The target is an ArsR-family transcriptional regulator from the Patescibacteria group: MNKELFSFIRAIGEPKRMLILNHLKKECCVGELWKRLGMAQNLTSHHLRVLKQAKLIKSEKRGLKVVYELNQENINKNLKILEGYLKK

The starting binder is an antibody Fv: VH: QVQLVQSGGGVVQPGRSLKLSCLASGYDITSHPMNWVKQRPGRGLEWIGRIIGYEGITHYNQDFKDRFTISRDKSKNTLYLQMNSLRPEDTAVYYCARERFMLLRDWGQGTLVTVSS VL: DIQMTQSPSTLSASVGDRVTITCKASENIEDDLSWYQQKPGKAPKLLIYGASNLETGVPSRFSGSGSGTDFTLTISSLQPDDFATYYCGQNYSTSYTFGQGTKVEVK

Computed backbone of the complex, before any changes:
């Protein structure tokens, strides 16, 4: 089993992380993400860390803040592999 | 590694149309926002707009929205700028640029468009 | 739109000089200010992002400072490769805007 695919599947198998990913399709910022999603700040940071470790998102330090964006190349790669397992 | 190679420029008469191309290599063009930037001779930079995400959502500078359209062809890994009803003030070098973390980090070589009678 | 105003428009300097360029935003943009370098016939190149962070591969003689509305690009000891036009740009809003540029030329 591909360990990267496994990590990807576990990361998307959480409703809060899917909300984060859907939000990041449109804008990137950590400062108010937890507020917009109705989540605690520390819980949001946990989910962002899980998403980053699974390579679904990338981050960049910008002064005192961290900005995030989707890792679209890796998402597309894993979706294609997953399609191969689940569809003909 | 990442390259943006532009084409499609030239000299055209006012009122005509022109379609600029920006061929991306080294990455999938849908994986990062792609932008167009205008620079008139001896002038500064002016952002035209961007295309974002797998779905291809577009955002435009108001000054260009009525005459310019951004599109792309995923299968050719190519970004386009369709420019209609061209005016002499559209004479400029046009750049495509790849955005990473909301910053224009990779640029094409620029395409000169000259609108004159 | 957020207007970006650079000064000076042109700056004459010698190799070894300390060069300072300023950029003023028409409203608070926090630290969402970038600096670009452009040489004749070439595309702009990102130098500094987030007001003060050096882009990878940019020499340490370049530095940026400021927040809110007032920002500064400094070249601590000008080199021959640094004669170019410099632009500030803001990415605070979804509509990027740029300063008019500062040309740094040989004295």
């Amino acid at each position: 089993m591909n360990k990267e695919l496994f990590s990807f599947i576990r990361a998307i198998g959480e409703p809060k992380r899917m909300l984060i990913l859907n939000h990041l399709k449109k804008e990137c910022c950590v400062g108010e993400l937890w507020k917009r999603l109705g989540m605690a700040q520390n819980l949001t940071s946990h989910h962002l860390r899980v998403l980053k470790q699974a390579k679904l998102i990338k981050s960049e330090k910008r002064g005192l803040k961290v900005v995030y964006e989707l890792n679209q190349e890796n998402i597309n790669k894993n979706l294609k592999i997953l399609e191969g397992y689940l569809k003909k | 590694q990442v390259q943006l190679v532009q084409s499609g420029g030239g000299v055209v008469q006012p009122g005509r149309s022109l379609k600029l191309s920006c061929l991306a290599s080294g990455y999938d063009i849908t994986s990062h926002p792609m932008n167009w930037v205008k620079q008139r001779p001896g002038r500064g930079l002016e952002w035209i707009g961007r295309i974002i995400g797998y779905e291809g959502i577009t955002h435009y500078n108001q000054d260009f929205k009525d005459r310019f359209t951004i599109s792309r062809d995923k299968s050719k890994n190519t970004l386009y700028l369709q420019m209609n009803s061209l005016r002499p003030e559209d004479t400029a070098v046009y750049y495509c640029a790849r955005e990473r973390f909301m910053l224009l980090r990779d640029w094409g070589q620029g395409t000169l468009v000259t609108v004159s009678s | 739109d957020i207007q970006m105003t650079q000064s000076p428009s042109t700056l004459s300097a010698s190799v070894g000089d300390r060069v300072t360029i300023t950029c003023k935003a028409s409203e608070n943009i926090e630290d969402d200010l970038s600096w670009y370098q452009q040489k004749p016939g070439k595309a702009p190149k990102l130098l500094i992002y987030g007001a003060s962070n050096l882009e990878t591969g940019v020499p340490s003689r370049f530095s940026g400072s400021g927040s809110g509305t007032d920002f500064t690009l400094t070249i601590s000891s000008l080199q021959p490769d640094d004669f170019a036009t410099y632009y500030c740009g803001q990415n605070y809003s979804t509509s990027y805007t740029f300063g008019q540029g500062t040309k740094v030329e040989v004295k």

The site spans target helix residues such as K25, K26, Q72 and E73, a loop holding C28, and strands within K58 to E69. Numbering is sequential along each chain, not a standard antibody scheme. All structures and binding effects are computed, not measured. Each step makes its swaps in the parent, the best design so far.

## Step 1

Are heavy-chain S31->Y and light-chain T94->N together predicted to be beneficial, detrimental or neutral?

Result: Beneficial, and this becomes the parent. In CDR-H1, tyrosine rests against target Q72 and E73 as serine did, perhaps covering more of them with its ring. Neither residue at light-chain 94 holds a steady contact.

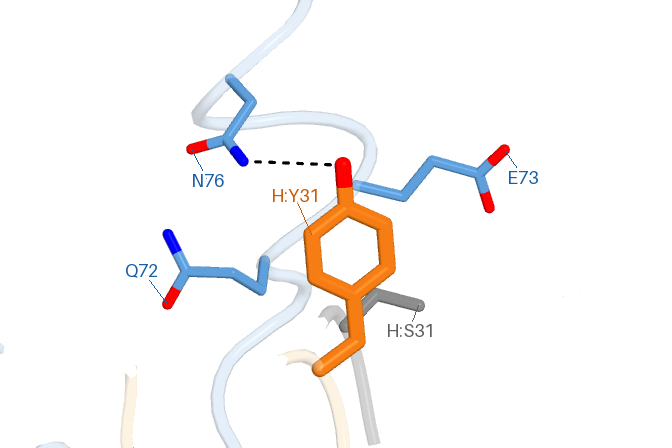
Heavy-chain S31->Y by target Q72, E73 and N76, with the old side chain gray, the new orange and the target blue. Dashes in these pictures mark polar contacts in a single prediction; the text goes by what most predictions agree on, which may be fewer bonds.

## Step 2

Where does heavy-chain P33->F with R105->Y stand against the parent in predicted binding?

Result: Far behind, with no reliable pose. In the parent, heavy-chain P33 touches target C28, and R105 in CDR-H3 forms a salt bridge with target E60. Tyrosine cannot supply that charge, though the bulky phenylalanine could also be responsible.

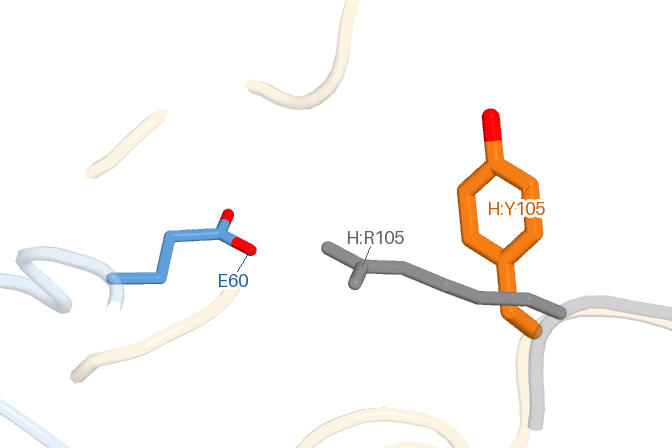
Heavy-chain R105->Y beside target E60.

## Step 3

Before ordering heavy-chain Y54->Q with E99->L, should you expect better or worse binding?

Result: Better, by prediction, and both swaps are kept. In CDR-H2, glutamine reaches target Q72 where tyrosine had no stable contact. In CDR-H3, leucine packs against target C28, which glutamate only grazed, and a nonpolar side chain plausibly suits cysteine better. Heavy-chain M102 also gains contact with target V67.

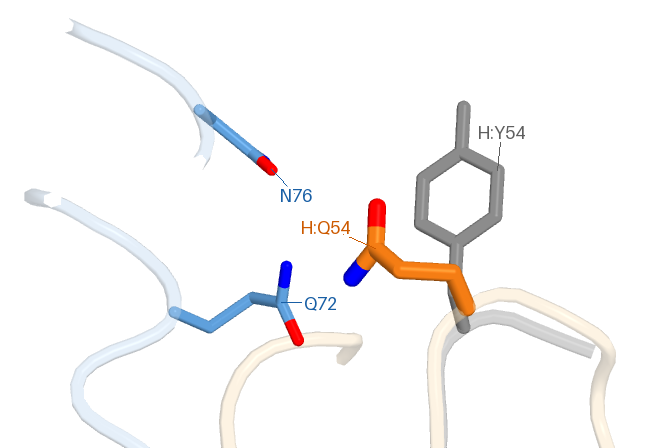
Heavy-chain Y54->Q near target Q72 and N76.

## Step 4

Which label fits the predicted effect of heavy-chain Y31->F with light-chain D32->S: beneficial, detrimental or neutral?

Result: Neutral, so the parent stays. Phenylalanine still lies against target Q72 and E73, suggesting the hydroxyl is dispensable. Serine gives up a salt bridge to target K65, possibly offset by new contacts from heavy-chain I52 and H59 to target K26.

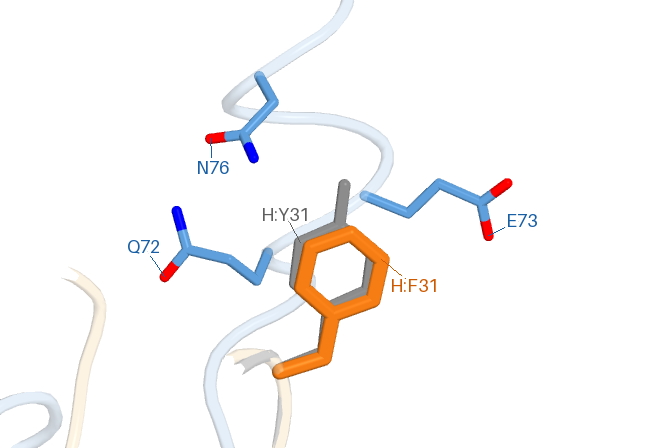
Heavy-chain Y31->F near target Q72, E73 and N76.

## Step 5

How does the variant with heavy-chain Y31->E, Q54->F and E55->L and light-chain N91->D rank in predicted binding?

Result: Behind the parent. Glutamate brings negative charge close to target E73, phenylalanine only brushes target Q72 and N76, and leucine forfeits the salt bridge to target K25. Heavy-chain L99 also loses target C28. A new bridge from light-chain D91 to target R62 apparently cannot compensate.

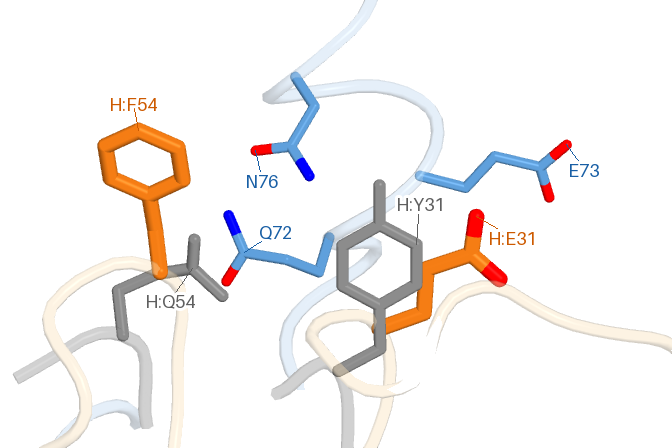
Heavy-chain Y31->E and Q54->F near target Q72, E73 and N76.

## Step 6

Should heavy-chain Y31->P, R50->H, F101->V and L103->V together bind better or worse than the parent?

Result: Much worse, by prediction, and the pose becomes uncertain. All four original residues touch the target. Heavy-chain F101 covers the most, lying across target K58, S59, E60, V67 and E69. Valine probably cannot span that strand surface, but any of the swaps could contribute.

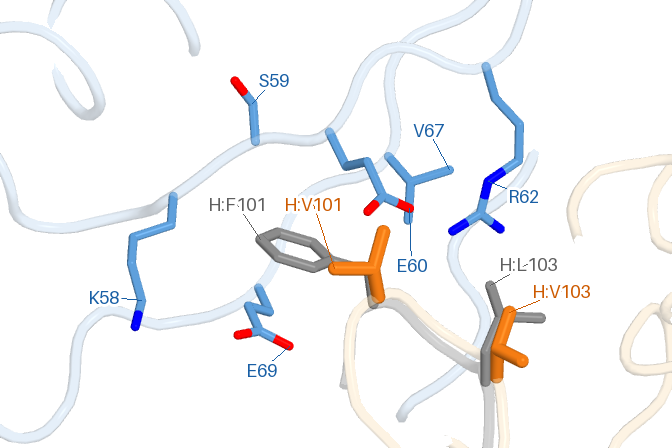
Heavy-chain F101->V and L103->V, laid onto the parent's pose, by target K58, E60, R62 and V67.

## Step 7

Is the prediction for heavy-chain H32->K with E55->K beneficial, detrimental or neutral?

Result: Detrimental. Histidine only skimmed target K58 and E69; lysine pairs with E69 but sits near the like-charged K58. Reversing the charge at heavy-chain 55 removes the bridge to target K25. Packing against target K26 and C28 also diminishes, despite a new hydrogen bond from heavy-chain Y31 to target N76.

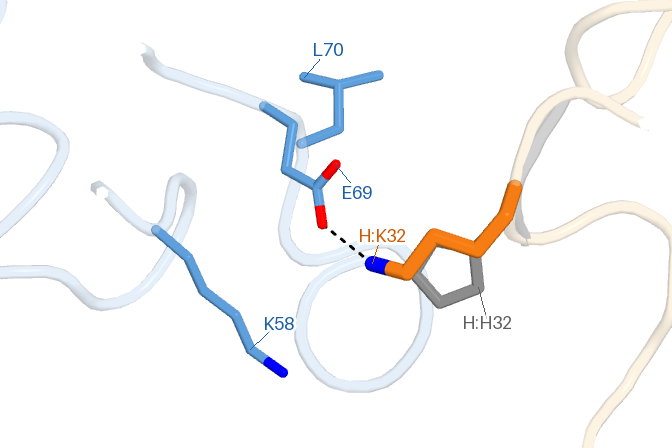
Heavy-chain H32->K near target K58 and E69.

## Step 8

Where does heavy-chain M102->G with light-chain N53->F fall relative to the parent in predicted binding?

Result: Ahead, and it becomes the parent. In CDR-L2, phenylalanine settles against target R62 and G63, which asparagine hardly reached; aromatic rings often pack well on arginine. Glycine surrenders methionine's packing with target C28, C29 and V67, but may let CDR-H3 relax. Heavy-chain I52 and H59 also engage target K26. Neither swap can take sole credit.

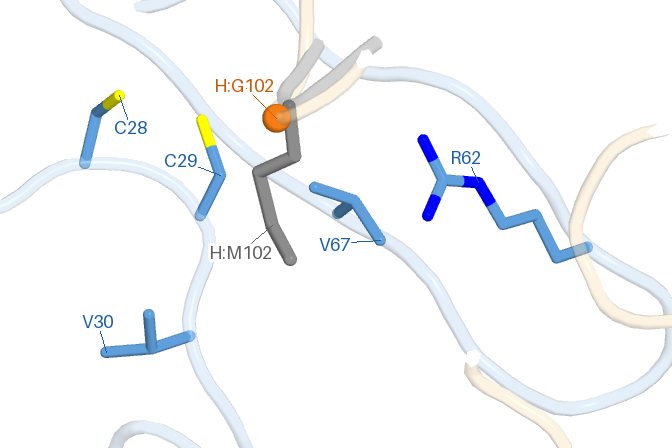
Heavy-chain M102->G near target C28, C29 and V67.

## Step 9

If you ordered heavy-chain G102->W with light-chain Y49->Q, would you expect better or worse binding?

Result: Worse, by prediction. Tryptophan adds packing against target E27 and C28 and a hydrogen bond to the target Y68 backbone. Glutamine, in the framework, hydrogen-bonds to target R62 but loses tyrosine's contact with target E60. That loss or crowding by tryptophan may matter, though the contacts leave the cause open.

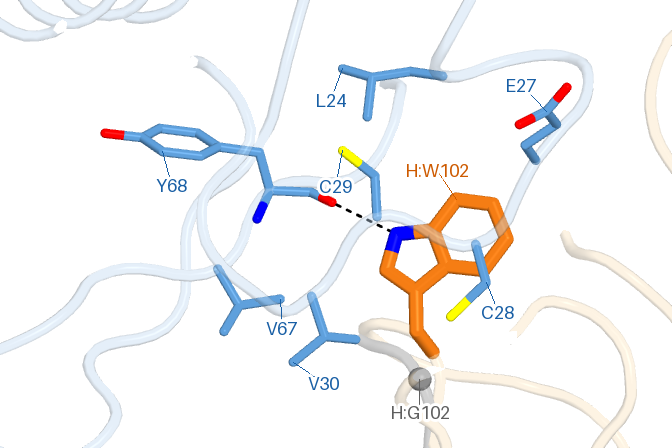
Heavy-chain G102->W near target E27, C28 and Y68.

## Step 10

Are heavy-chain Y31->L, L99->K and R100->L with light-chain E30->Q predicted to be beneficial, detrimental or neutral?

Result: Strongly detrimental. Heavy-chain positions 31 and 99 keep their partners, and the other two positions remain peripheral. Heavy-chain I57 and H59 let go of target K26. Placing a charge against target C28 may be costly, but the contacts do not explain so large a drop.

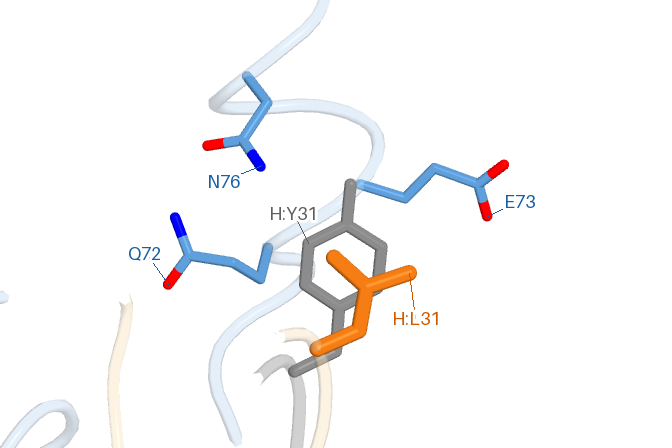
Heavy-chain Y31->L near target Q72, E73 and N76.

## Step 11

How does heavy-chain F101->Y with R105->Y compare with the parent in predicted binding?

Result: Far behind, with no dependable pose. The first swap adds a hydroxyl to a ring already surrounded by target strand residues. The second removes the charge that pairs with target E60. Step 2 shares R105->Y and this outcome, so F101->Y cannot be judged separately.

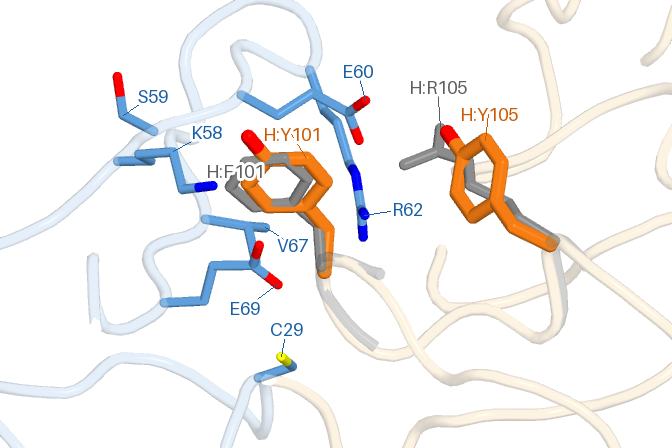
Heavy-chain F101->Y and R105->Y, laid onto the parent's pose, by target K58, E60, V67 and E69.

## Step 12

Would you expect heavy-chain L103->W with light-chain D32->Y to bind better or worse?

Result: Worse, by prediction. Leucine packed against target R62, whereas tryptophan only grazes it, and heavy-chain F101 loses its backbone hydrogen bond there. Tyrosine trades the target K65 salt bridge for a hydrogen bond to the target G31 backbone. New bridges to target E69 and R62 appear, but the bulk may disturb the fit.

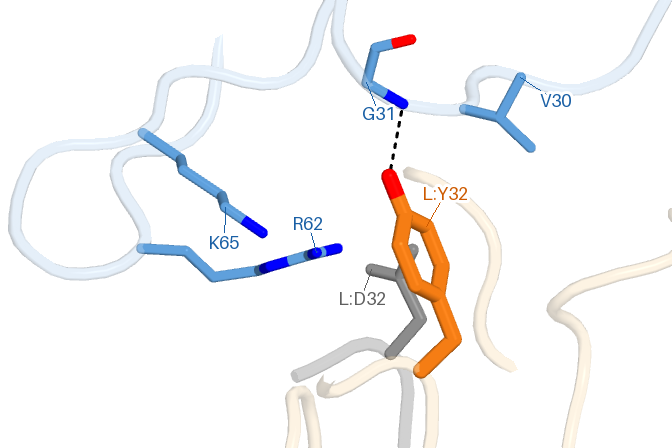
Light-chain D32->Y near target G31, R62 and K65.

## Step 13

Which predicted label suits heavy-chain Y31->R, I52->F and G53->A with light-chain D31->S: beneficial, detrimental or neutral?

Result: Strongly detrimental. Arginine bridges to target E73 but leaves target Q72. Phenylalanine adds target K25 to isoleucine's contacts, while alanine loses glycine's faint touch there. Serine drops a bridge to target K65, although light-chain E30 forms one instead. These exchanges do not account for the size of the decline.

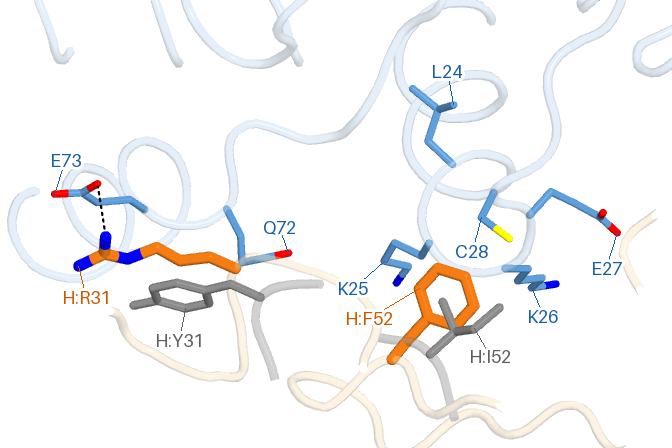
Heavy-chain I52->F and Y31->R near target K25, K26, Q72 and E73.

## Step 14

Where does heavy-chain F101->N with light-chain F53->L stand in predicted binding?

Result: Far behind the parent, without a trustworthy pose. Two rings go at once, one from the target's strands and one from target R62 and G63. Small, polar asparagine is the likelier cause, since earlier designs dock without a ring at light-chain 53.

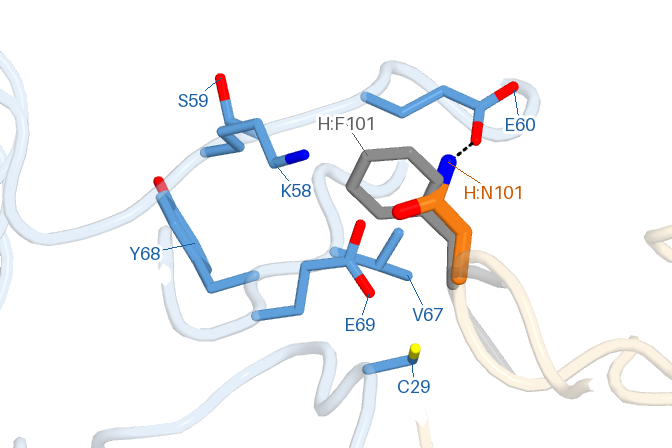
Heavy-chain F101->N near target K58, E60, V67 and E69.

## Step 15

Before ordering heavy-chain P33->K and I57->T with light-chain N91->D and S93->T, should you expect better or worse binding?

Result: Better, by prediction, and all four are kept. Proline only brushed target C28, whereas lysine hydrogen-bonds to the backbone of target L24 and E27, plausibly reaching exposed carbonyls. Heavy-chain T57 and H59 lose hold of target K26. Light-chain D91 and T93 merely skim target C29, but their CDR-L3 neighbors N94 and Y96 now engage target C28. The gain belongs to the set.

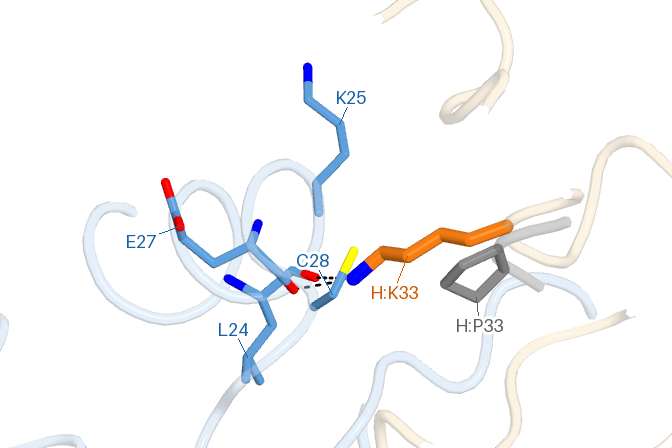
Heavy-chain P33->K near target L24, E27 and C28.

## Step 16

Is heavy-chain Y31->D with light-chain Y92->I predicted to be beneficial, detrimental or neutral?

Result: Strongly detrimental. Aspartate hydrogen-bonds to target N76 but, like glutamate earlier, puts negative charge beside target E73. Isoleucine loses tyrosine's slight contacts with target C29 and R36. Heavy-chain K33 loses both backbone hydrogen bonds and R50 leaves target C28, suggesting a wider shift.

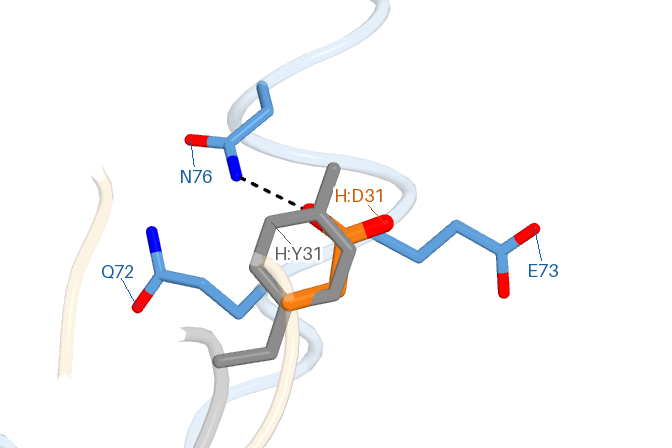
Heavy-chain Y31->D near target Q72, E73 and N76.

## What this target wants

The best design comes from step 15, also carries the swaps of steps 1, 3 and 8, and is predicted to bind far better than the start: VH: QVQLVQSGGGVVQPGRSLKLSCLASGYDITYHKMNWVKQRPGRGLEWIGRIIGQEGTTHYNQDFKDRFTISRDKSKNTLYLQMNSLRPEDTAVYYCARLRFGLLRDWGQGTLVTVSS VL: DIQMTQSPSTLSASVGDRVTITCKASENIEDDLSWYQQKPGKAPKLLIYGASFLETGVPSRFSGSGSGTDFTLTISSLQPDDFATYYCGQDYTNSYTFGQGTKVEVK

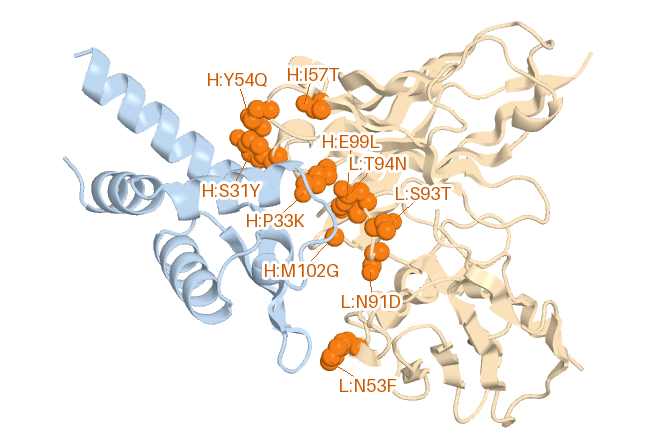
The final complex, with the target pale blue, the binder pale orange and side chains that differ from the start as orange spheres.

The predictions favor keeping heavy-chain F101 across the target's strands and heavy-chain R105 paired with target E60. Every variant replacing either loses a reliable pose, though always alongside other swaps. Around target R62, they favor heavy-chain L103 and the light-chain rings Y49 and F53.

At the target's C28 loop, they favor packing from heavy-chain R50 and L99 and light-chain Y96, with backbone hydrogen bonds from heavy-chain K33 and light-chain N94. Target Q72 and E73 suit an aromatic ring at heavy-chain 31, with heavy-chain Q54 alongside. Acidic partners suit the target's lysines: heavy-chain E55 for K25 and light-chain D31 for K65.

The predictions discourage acids beside target E73, removing the charge at heavy-chain 55, and tryptophan at heavy-chain 102 or 103. Since no swap is tested alone, these preferences are inferences from combinations.